# Designing an antibody Fv against cytochrome c6

The starting design was an antibody Fv that sat across a largely loop-built face of cytochrome c6, using both of its chains. Every effect on binding described here is a prediction drawn from computed structures, not a measurement.

Target sequence: ADIENGERIFTANCAACHAGGNNVIMPEKTLKKDALEANGMNAVSAITYQVTNGKNAMPAFGGRLSDSDIEDVANYVLSQSEQGWD

Starting design: VH: EVQLVQSGAEVKKPGESLKISCKGSGYDFTDYGLGWVRQMPGKGLEWMGIIFLEGSSIRYSPSFQGQVTISADKSITTAYLQWSSLKASDTAMYYCARINPHESYAYWGQGTLVTVSS VL: DIVMTQTPLSSPVTLGQPASISCRSSQSEEELGGFYFLSWLQQRPGQPPRLLIYDVSKLASGVPDRFSGSGAGTDFTLKISRVEAEDVGVYYCMQSDPLRATFGGGTKVEIK

A model of the two together, with the target as the first chain:
């Protein structure tokens, strides 16, 4: 996975709601390590599924982003969650 | 089948309070957001605001911030739009609509006509 | 703030002929820095709005394929390939994200 591309995709598509690993709409459902673990989202496959299909307030990106871009951003999110989003 | 059923038409006087409702059925109410849209007589659509039910997050259009209150009661799968003091300019049709990950605004209530006159 | 400008305001059309409605956004998706849906709604006389097109060009469930959407950047178009009597009404473009929505001013389609 290309983490640098994942960051570019995140900045362009996700940061409006998820900057710093937060969640503007559902503040308790962050992208931080403990929240990902609590919600069963601490795996690339879980993140790619949700990015592709959307959920609740989160729009679906399937068909808008390529499968490789979705995989890259999922890996970026996991990488950042392990690092504490700086 | 997804349905949004709104409360009935209202005839009110200026200064009175009002709370209208939008009841969702046929889906898990907390999995989606609900938006409110005003249509003044003979005019277009105006977005008023939106509530997301899982986190109880509410956003208002700047034009409606402080003018109305959006709320919900999850136990009866119902969202509300509320005025503490109606004005004649509040005379309009009010719609609710569901926010989806794919087809946002695909499901609409039938509308609630609110008439405010002295 | 985003402004959605529709033209024409009124579109009288002969039955069976095409209609074309334009929508211009004051800001592009790139300028807004986020993910935004461009949608088209139909409101028949006396009825609530109905979603026709989402994500620029995708047909909503149950919408006939004589409706199509296209566009990019700030310029978007709804086309009806052959107008039928049931297509009379007002059409709105809408730009939305999870936090807000903005409607165009509407275009009335009527049979002449």
């Amino acid at each position: 996975a290309d983490i640098e591309n994942g960051e570019r995709i995140f900045t362009a598509n996700c940061a409006a709601c998820h900057a710093g690993g937060n969640n503007v709409i559902m503040p308790e459902k962050t992208l931080k390590k403990d929240a990902l673990e609590a919600n069963g989202m601490n795996a690339v496959s879980a993140i790619t599924y949700q990015v592709t299909n959307g959920k609740n307030a989160m729009p679906a990106f399937g068909g808008r982003l390529s499968d490789s871009d979705i995989e890259d951003v999922a890996n970026y999110v996991l990488s950042q969650s392990e690092q504490g989003w700086d | 089948e997804v349905q949004l059923v709104q409360s009935g038409a209202e005839v009110k006087k200026p200064g009175e309070s009002l709370k209208i409702s939008c009841k969702g059925s046929g889906y898990d109410f907390t999995d989606y957001g609900l938006g409110w849209v005003r249509q003044m007589p003979g005019k277009g659509l105006e977005w008023m605001g939106i509530i997301f039910l899982e986190g109880s997050s509410i956003r208002y259009s700047p034009s409606f911030q402080g003018q109305v209150t959006i709320s919900a009661d999850k136990s009866i799968t119902t969202a509300y739009l509320q005025w503490s003091s109606l004005k004649a300019s509040d005379t309009a049709m009010y719609y609710c609509a569901r926010i989806n990950p794919h087809e946002s605004y695909a499901y609409w209530g039938q509308g609630t006509l609110v008439t405010v006159s002295s | 703030d985003i402004v959605m400008t529709q033209t024409p305001l009124s579109s009288p059309v002969t039955l069976g002929q095409p209609a074309s409605i334009s929508c211009r956004s004051s800001q592009s998706e790139e300028e807004l820095g986020g993910f935004y849906f461009l949608s088209w709604l139909q409101q028949r006389p006396g009825q609530p709005p109905r979603l026709l097109i989402y994500d620029v060009s995708k047909l909503a469930s149950g919408v006939p394929d004589r409706f199509s959407g296209s566009g990019a950047g700030t310029d978007f178009t709804l086309k009806i390939s052959r107008v039928e009597a049931e297509d009379v009404g007002v059409y709105y473009c809408m730009q939305s994200d999870p936090l807000r929505a903005t409607f165009g001013g509407g275009t009335k389609v009527e049979i002449k």

Binder residues carry H: (heavy) or L: (light), and target residues have no prefix. Numbering is sequential along each chain, not by an antibody scheme.

In CDR-H2, H:F52 lay against I25 and A57, while H:E54 formed a salt bridge with K29. H:P101 in CDR-H3 rested on G54 and K55. The light chain covered P59 with L:F35, L:F37 and L:P98, and held R64 through salt bridges from L:E29 and L:D55.

## Round 1: H:G55F + H:R59W

Aromatic rings replaced two CDR-H2 residues that only grazed the target, H:G55 at E28 and H:R59 at V24. The variant was a poorer predicted binder than the start and was dropped. It had no reliable pose, so crowding by the rings was only a guess at the cause.

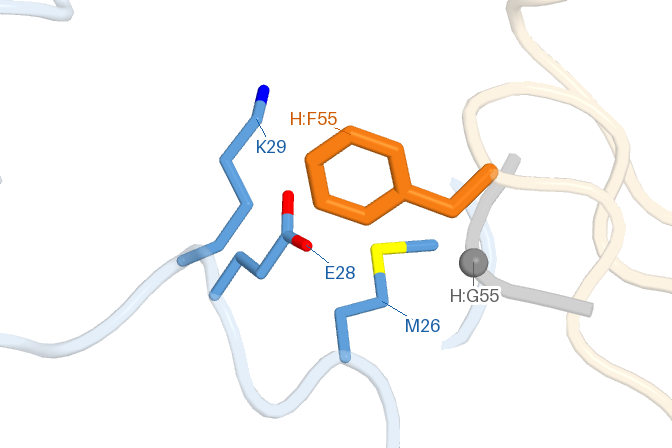
H:G55F near M26, E28 and K29, with the old residue gray, the new side chain orange and the target's residues blue. Each close-up shows one of several predicted models, with close polar atoms joined by dashes; the description keeps to bonds found in a majority of the models.

## Round 2: H:T30L + L:F35Y

H:T30 had hydrogen-bonded to N56 through its backbone, and L:F35 had touched P59, F61 and R64. Predicted binding was about the same, and the start remained the working design. Leucine kept the N56 bond, which did not use the side chain. The tyrosine lay against A16 and F61, apparently an even trade.

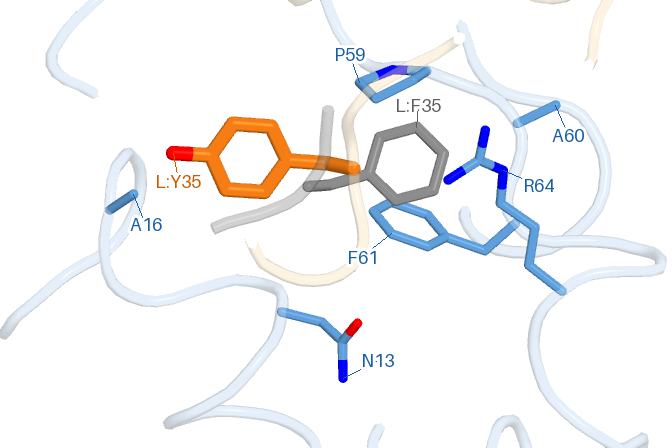
L:F35Y among N13, A16, P59, F61 and R64.

## Round 3: L:G34F + L:F35Y

The same tyrosine was paired with a ring at L:G34, which had brushed A12. By the model, the variant was about as likely to bind, and it was not kept. L:F34 only skimmed A12 and A16, while L:Y35 met N13, P59 and F61. The extra bulk seemed to rearrange the packing more than extend it.

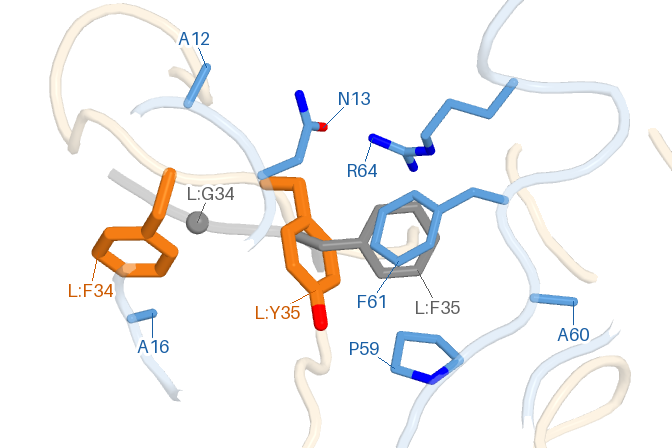
L:G34F + L:F35Y with A12, N13, A16, P59, F61 and R64.

## Round 4: H:G33K + H:N100D

Charges were introduced at H:G33 in CDR-H1 and H:N100 in CDR-H3, both in faint contact with N56. The model made this pair less likely to bind, so the working design stood. No dependable pose emerged. A long lysine may not have fitted where glycine had been, but this round could not separate the replacements.

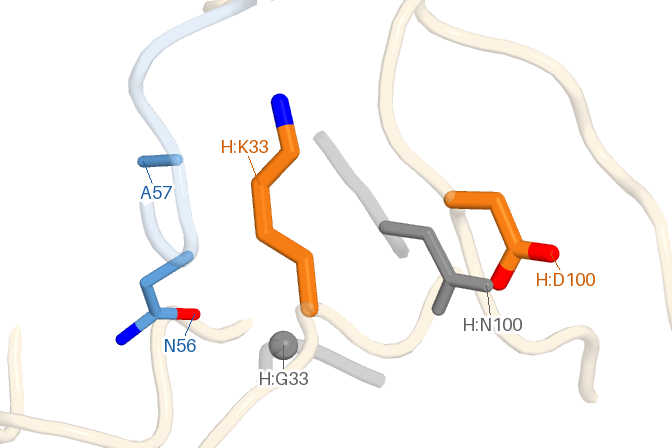
H:G33K + H:N100D beside N56 and A57.

## Round 5: H:D31N + H:R59K

H:D31, at the fringe of N56, lost its charge, and H:R59, at the fringe of V24, became a different basic residue. The result was a poorer predicted binder and was set aside. Its placement was uncertain, and the faint original contacts did not explain the loss.

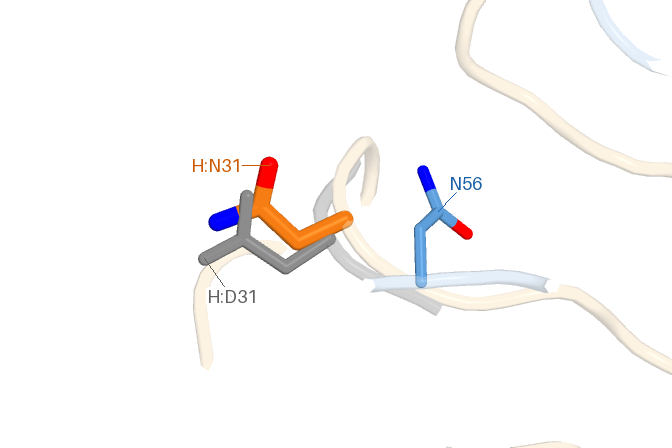
H:D31N next to N56.

## Round 6: L:G34Y

Tyrosine replaced the CDR-L1 glycine that had brushed A12. This variant was more likely to bind, by the model, and became the working design. The ring itself still hardly reached A12, but neighboring L:F35 gained a backbone-to-backbone hydrogen bond with A12 and contact with N13. Replacing a flexible glycine may have settled the loop against this target helix.

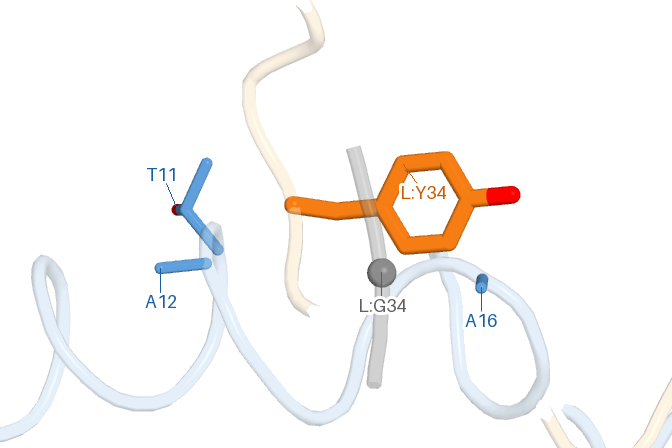
L:G34Y near T11, A12 and A16.

## Round 7: H:T30L + H:P101F

The leucine at H:T30, by N56, returned with a replacement of H:P101, which had touched G54, K55 and P59 and shared a backbone hydrogen bond with A60. A poorer predicted binder resulted, and it was discarded. It could not be placed with confidence. Since H:T30L had been tolerated in round 2, suspicion fell on exchanging the compact, loop-stiffening proline for a bulky ring.

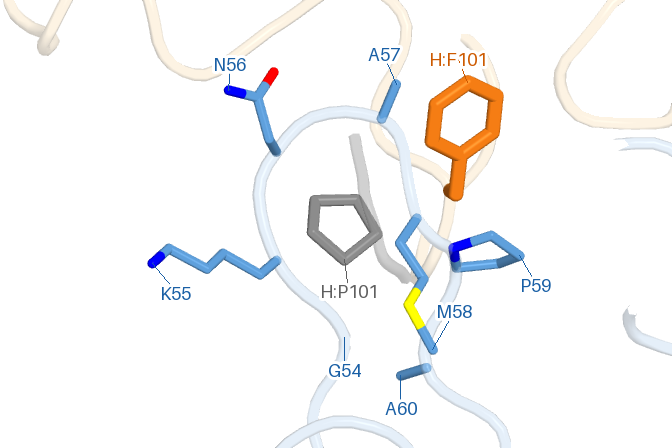
H:P101F laid onto the earlier design's pose, with the target stretch from G54 to A60.

## Round 8: H:N100D + L:E30L

Neither H:N100 nor L:E30, in CDR-L1, had a steady target contact in the working design. Replacing them gave a better predicted binder, and both changes were carried forward. The new residues made no steady contact either, and L:L99 lost one with C17, so the contacts left the gain unexplained. The result did point to H:G33K as the likelier problem in round 4.

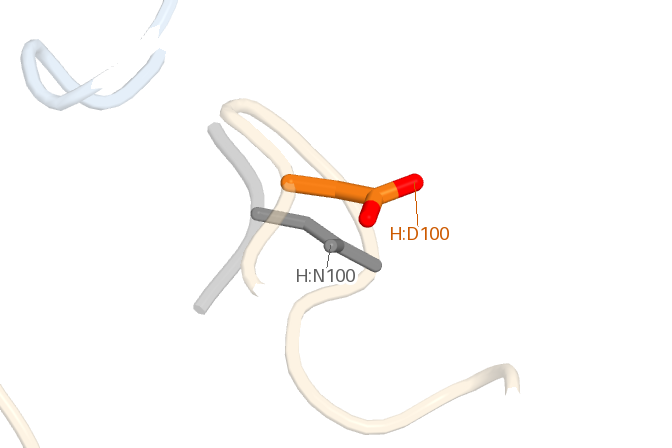
H:N100D, with no target residue close enough to draw.

## Round 9: L:F35A

Alanine removed the ring that now lay against N13, P59 and F61. Predicted binding hardly moved, and the working design kept phenylalanine. L:A35 touched N13 and bonded to A12 backbone to backbone. Meanwhile L:F37 picked up F61, L:P98 reached A57 and H:H102 met N53, which may have made up for the missing ring.

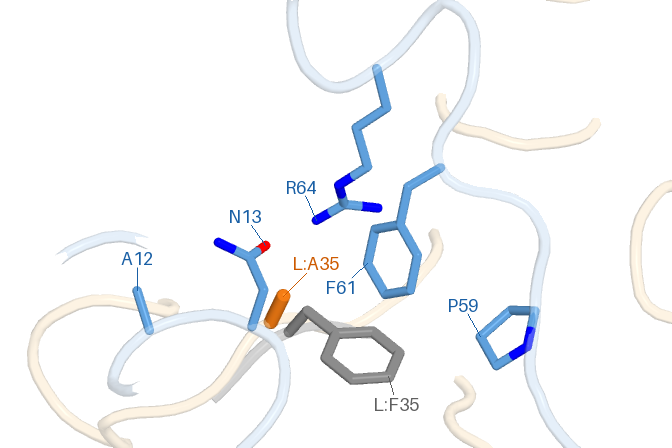
L:F35A with A12, N13, P59, F61 and R64.

## Round 10: H:F52I + H:E54F

H:F52 had covered I25 and A57, while H:E54 had touched M26, paired with K29 and hydrogen-bonded to N56. By the model, the variant was far less likely to bind, and it was rejected. No trustworthy pose remained. Phenylalanine could supply neither of glutamate's polar bonds, and isoleucine lacked a flat aromatic face; either loss could have been responsible.

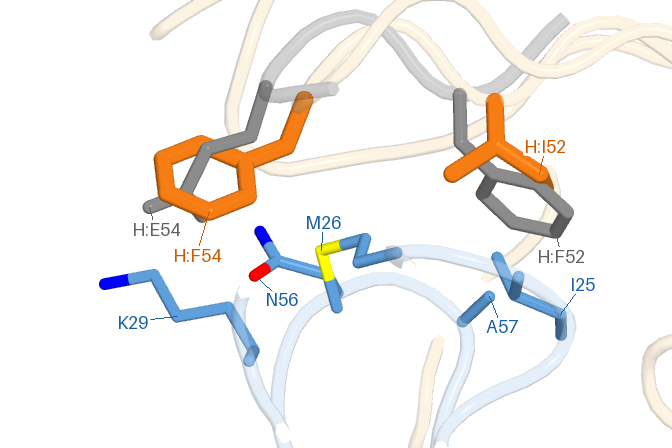
H:F52I + H:E54F beside I25, M26, K29, N56 and A57.

## Round 11: H:G33S + H:F52Y

Serine replaced H:G33, at the edge of N56, and the H:F52 ring on I25 and A57 gained a hydroxyl. The pair made a better predicted binder and entered the working design. H:Y52 kept the ring's contacts, and H:S33 lightly touched N56 and A57. L:P98 and L:L99 gained contact with C17, while H:S57 stopped packing against I25. A small shift in seating may have helped, though neither replacement could be credited alone.

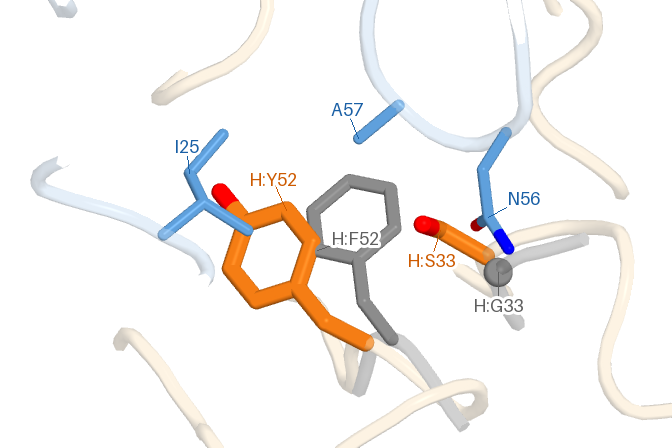
H:G33S + H:F52Y near I25, N56 and A57.

## Round 12: L:Y34L + L:P98M

L:Y34 by now rested on A16, and L:P98 in CDR-L3 on C17 and P59. With flexible aliphatic residues at both, the design was a far poorer predicted binder and was not kept. L:L34 made backbone hydrogen bonds to N13 and R64 and packed against them and L65. L:M98 touched A57 and P59 but not C17, and H:P101 gained N56. L:F35 lost its hold on A12 and N13, suggesting that the new contacts came at the cost of a better loop arrangement.

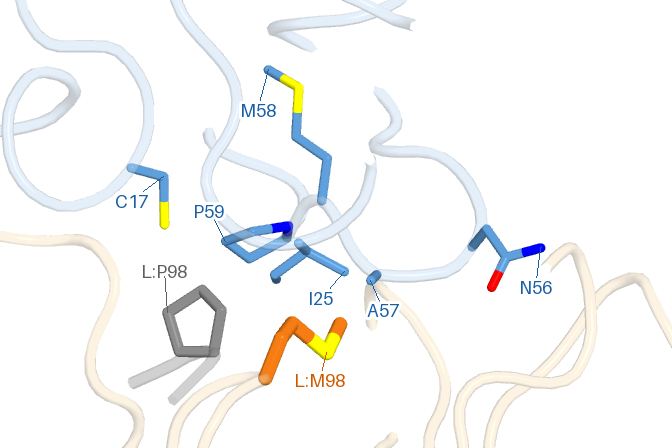
L:P98M among C17, I25, A57 and P59.

## Round 13: L:Y34F

This replacement removed the hydroxyl from the ring on A16. The model found binding about equally likely, and tyrosine stayed. Phenylalanine made the same A16 contact, so the hydroxyl appeared dispensable.

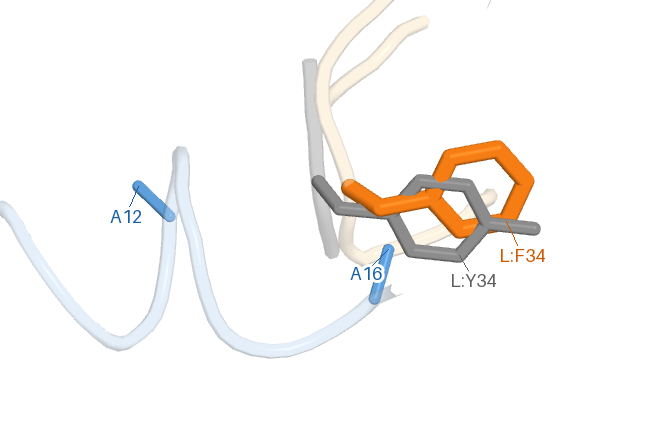
L:Y34F beside A12 and A16.

## Round 14: H:D31K

The charge was reversed at H:D31, the CDR-H1 residue grazing N56. The design became less likely to bind, by the model, and aspartate was retained. Lysine grazed N56 just as lightly, so contacts gave no explanation. Together with round 5, the result hinted that negative charge was useful here.

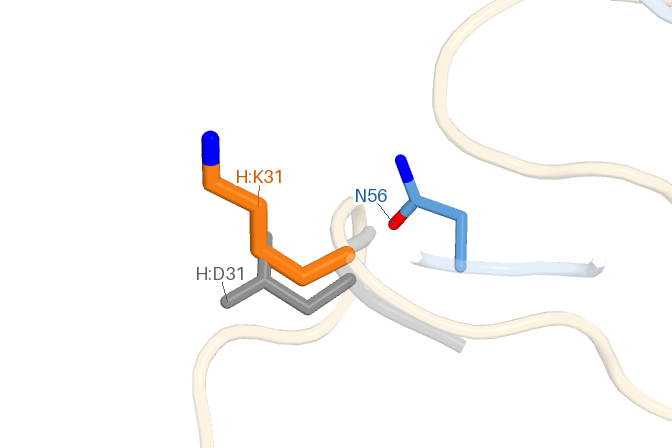
H:D31K next to N56.

## Round 15: H:H102K

Lysine replaced the CDR-H3 histidine that lay against A60. This was a better predicted binder, and it became the working design. H:K102 only skimmed A60, so added packing was not the reason. A flexible, charged side chain may simply have suited this position better.

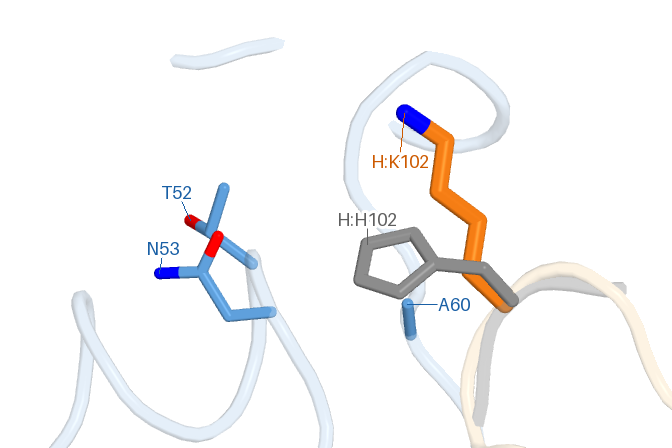
H:H102K near T52, N53 and A60.

## The final design

The round 15 design was the best overall: VH: EVQLVQSGAEVKKPGESLKISCKGSGYDFTDYSLGWVRQMPGKGLEWMGIIYLEGSSIRYSPSFQGQVTISADKSITTAYLQWSSLKASDTAMYYCARIDPKESYAYWGQGTLVTVSS VL: DIVMTQTPLSSPVTLGQPASISCRSSQSELELGYFYFLSWLQQRPGQPPRLLIYDVSKLASGVPDRFSGSGAGTDFTLKISRVEAEDVGVYYCMQSDPLRATFGGGTKVEIK

It carried H:G33S + H:F52Y + H:N100D + H:H102K + L:E30L + L:G34Y. It was a far better predicted binder than the start, although confidence in its modeled interface was only moderate.

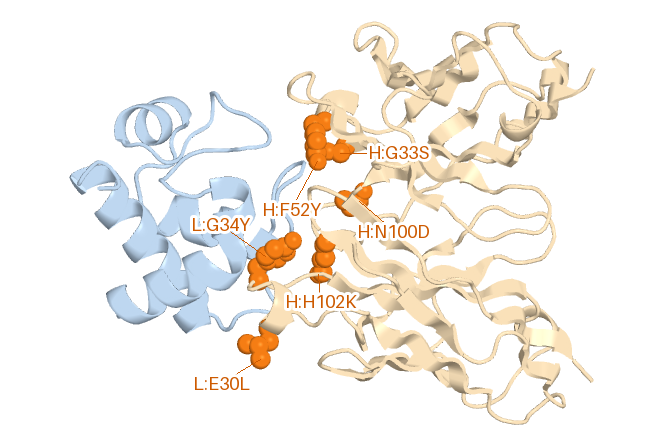
The whole final complex, with the target pale blue, the binder pale orange and the side chains that differ from the start as orange spheres.

## What this target wants from a binder

On the heavy chain, the predictions favored an aromatic ring at H:52 over I25 and A57, glutamate at H:54 for K29 and N56, and proline at H:101 against G54, K55 and P59. Each of these preferences came from paired replacements. On the light chain, acidic L:E29 and L:D55 held R64, while nonpolar L:F37, L:P98 and L:L99 covered P59, C17 and I25; of these, only L:P98 was ever varied.

Around that core, the model preferred tyrosine or phenylalanine at L:34, aspartate over lysine at H:31, and lysine over histidine at H:102. A small residue appeared to suit H:33, and H:N100D + L:E30L helped as a pair. L:35 bonded to A12 through its backbone and tolerated alanine.

The predictions argued against removing the H:52 ring and the H:54 acid together, and against L:Y34L + L:P98M. Bulky residues at H:33, H:55 or H:101 and replacements of H:R59 also appeared only in poorer predicted binders, though none was tested alone.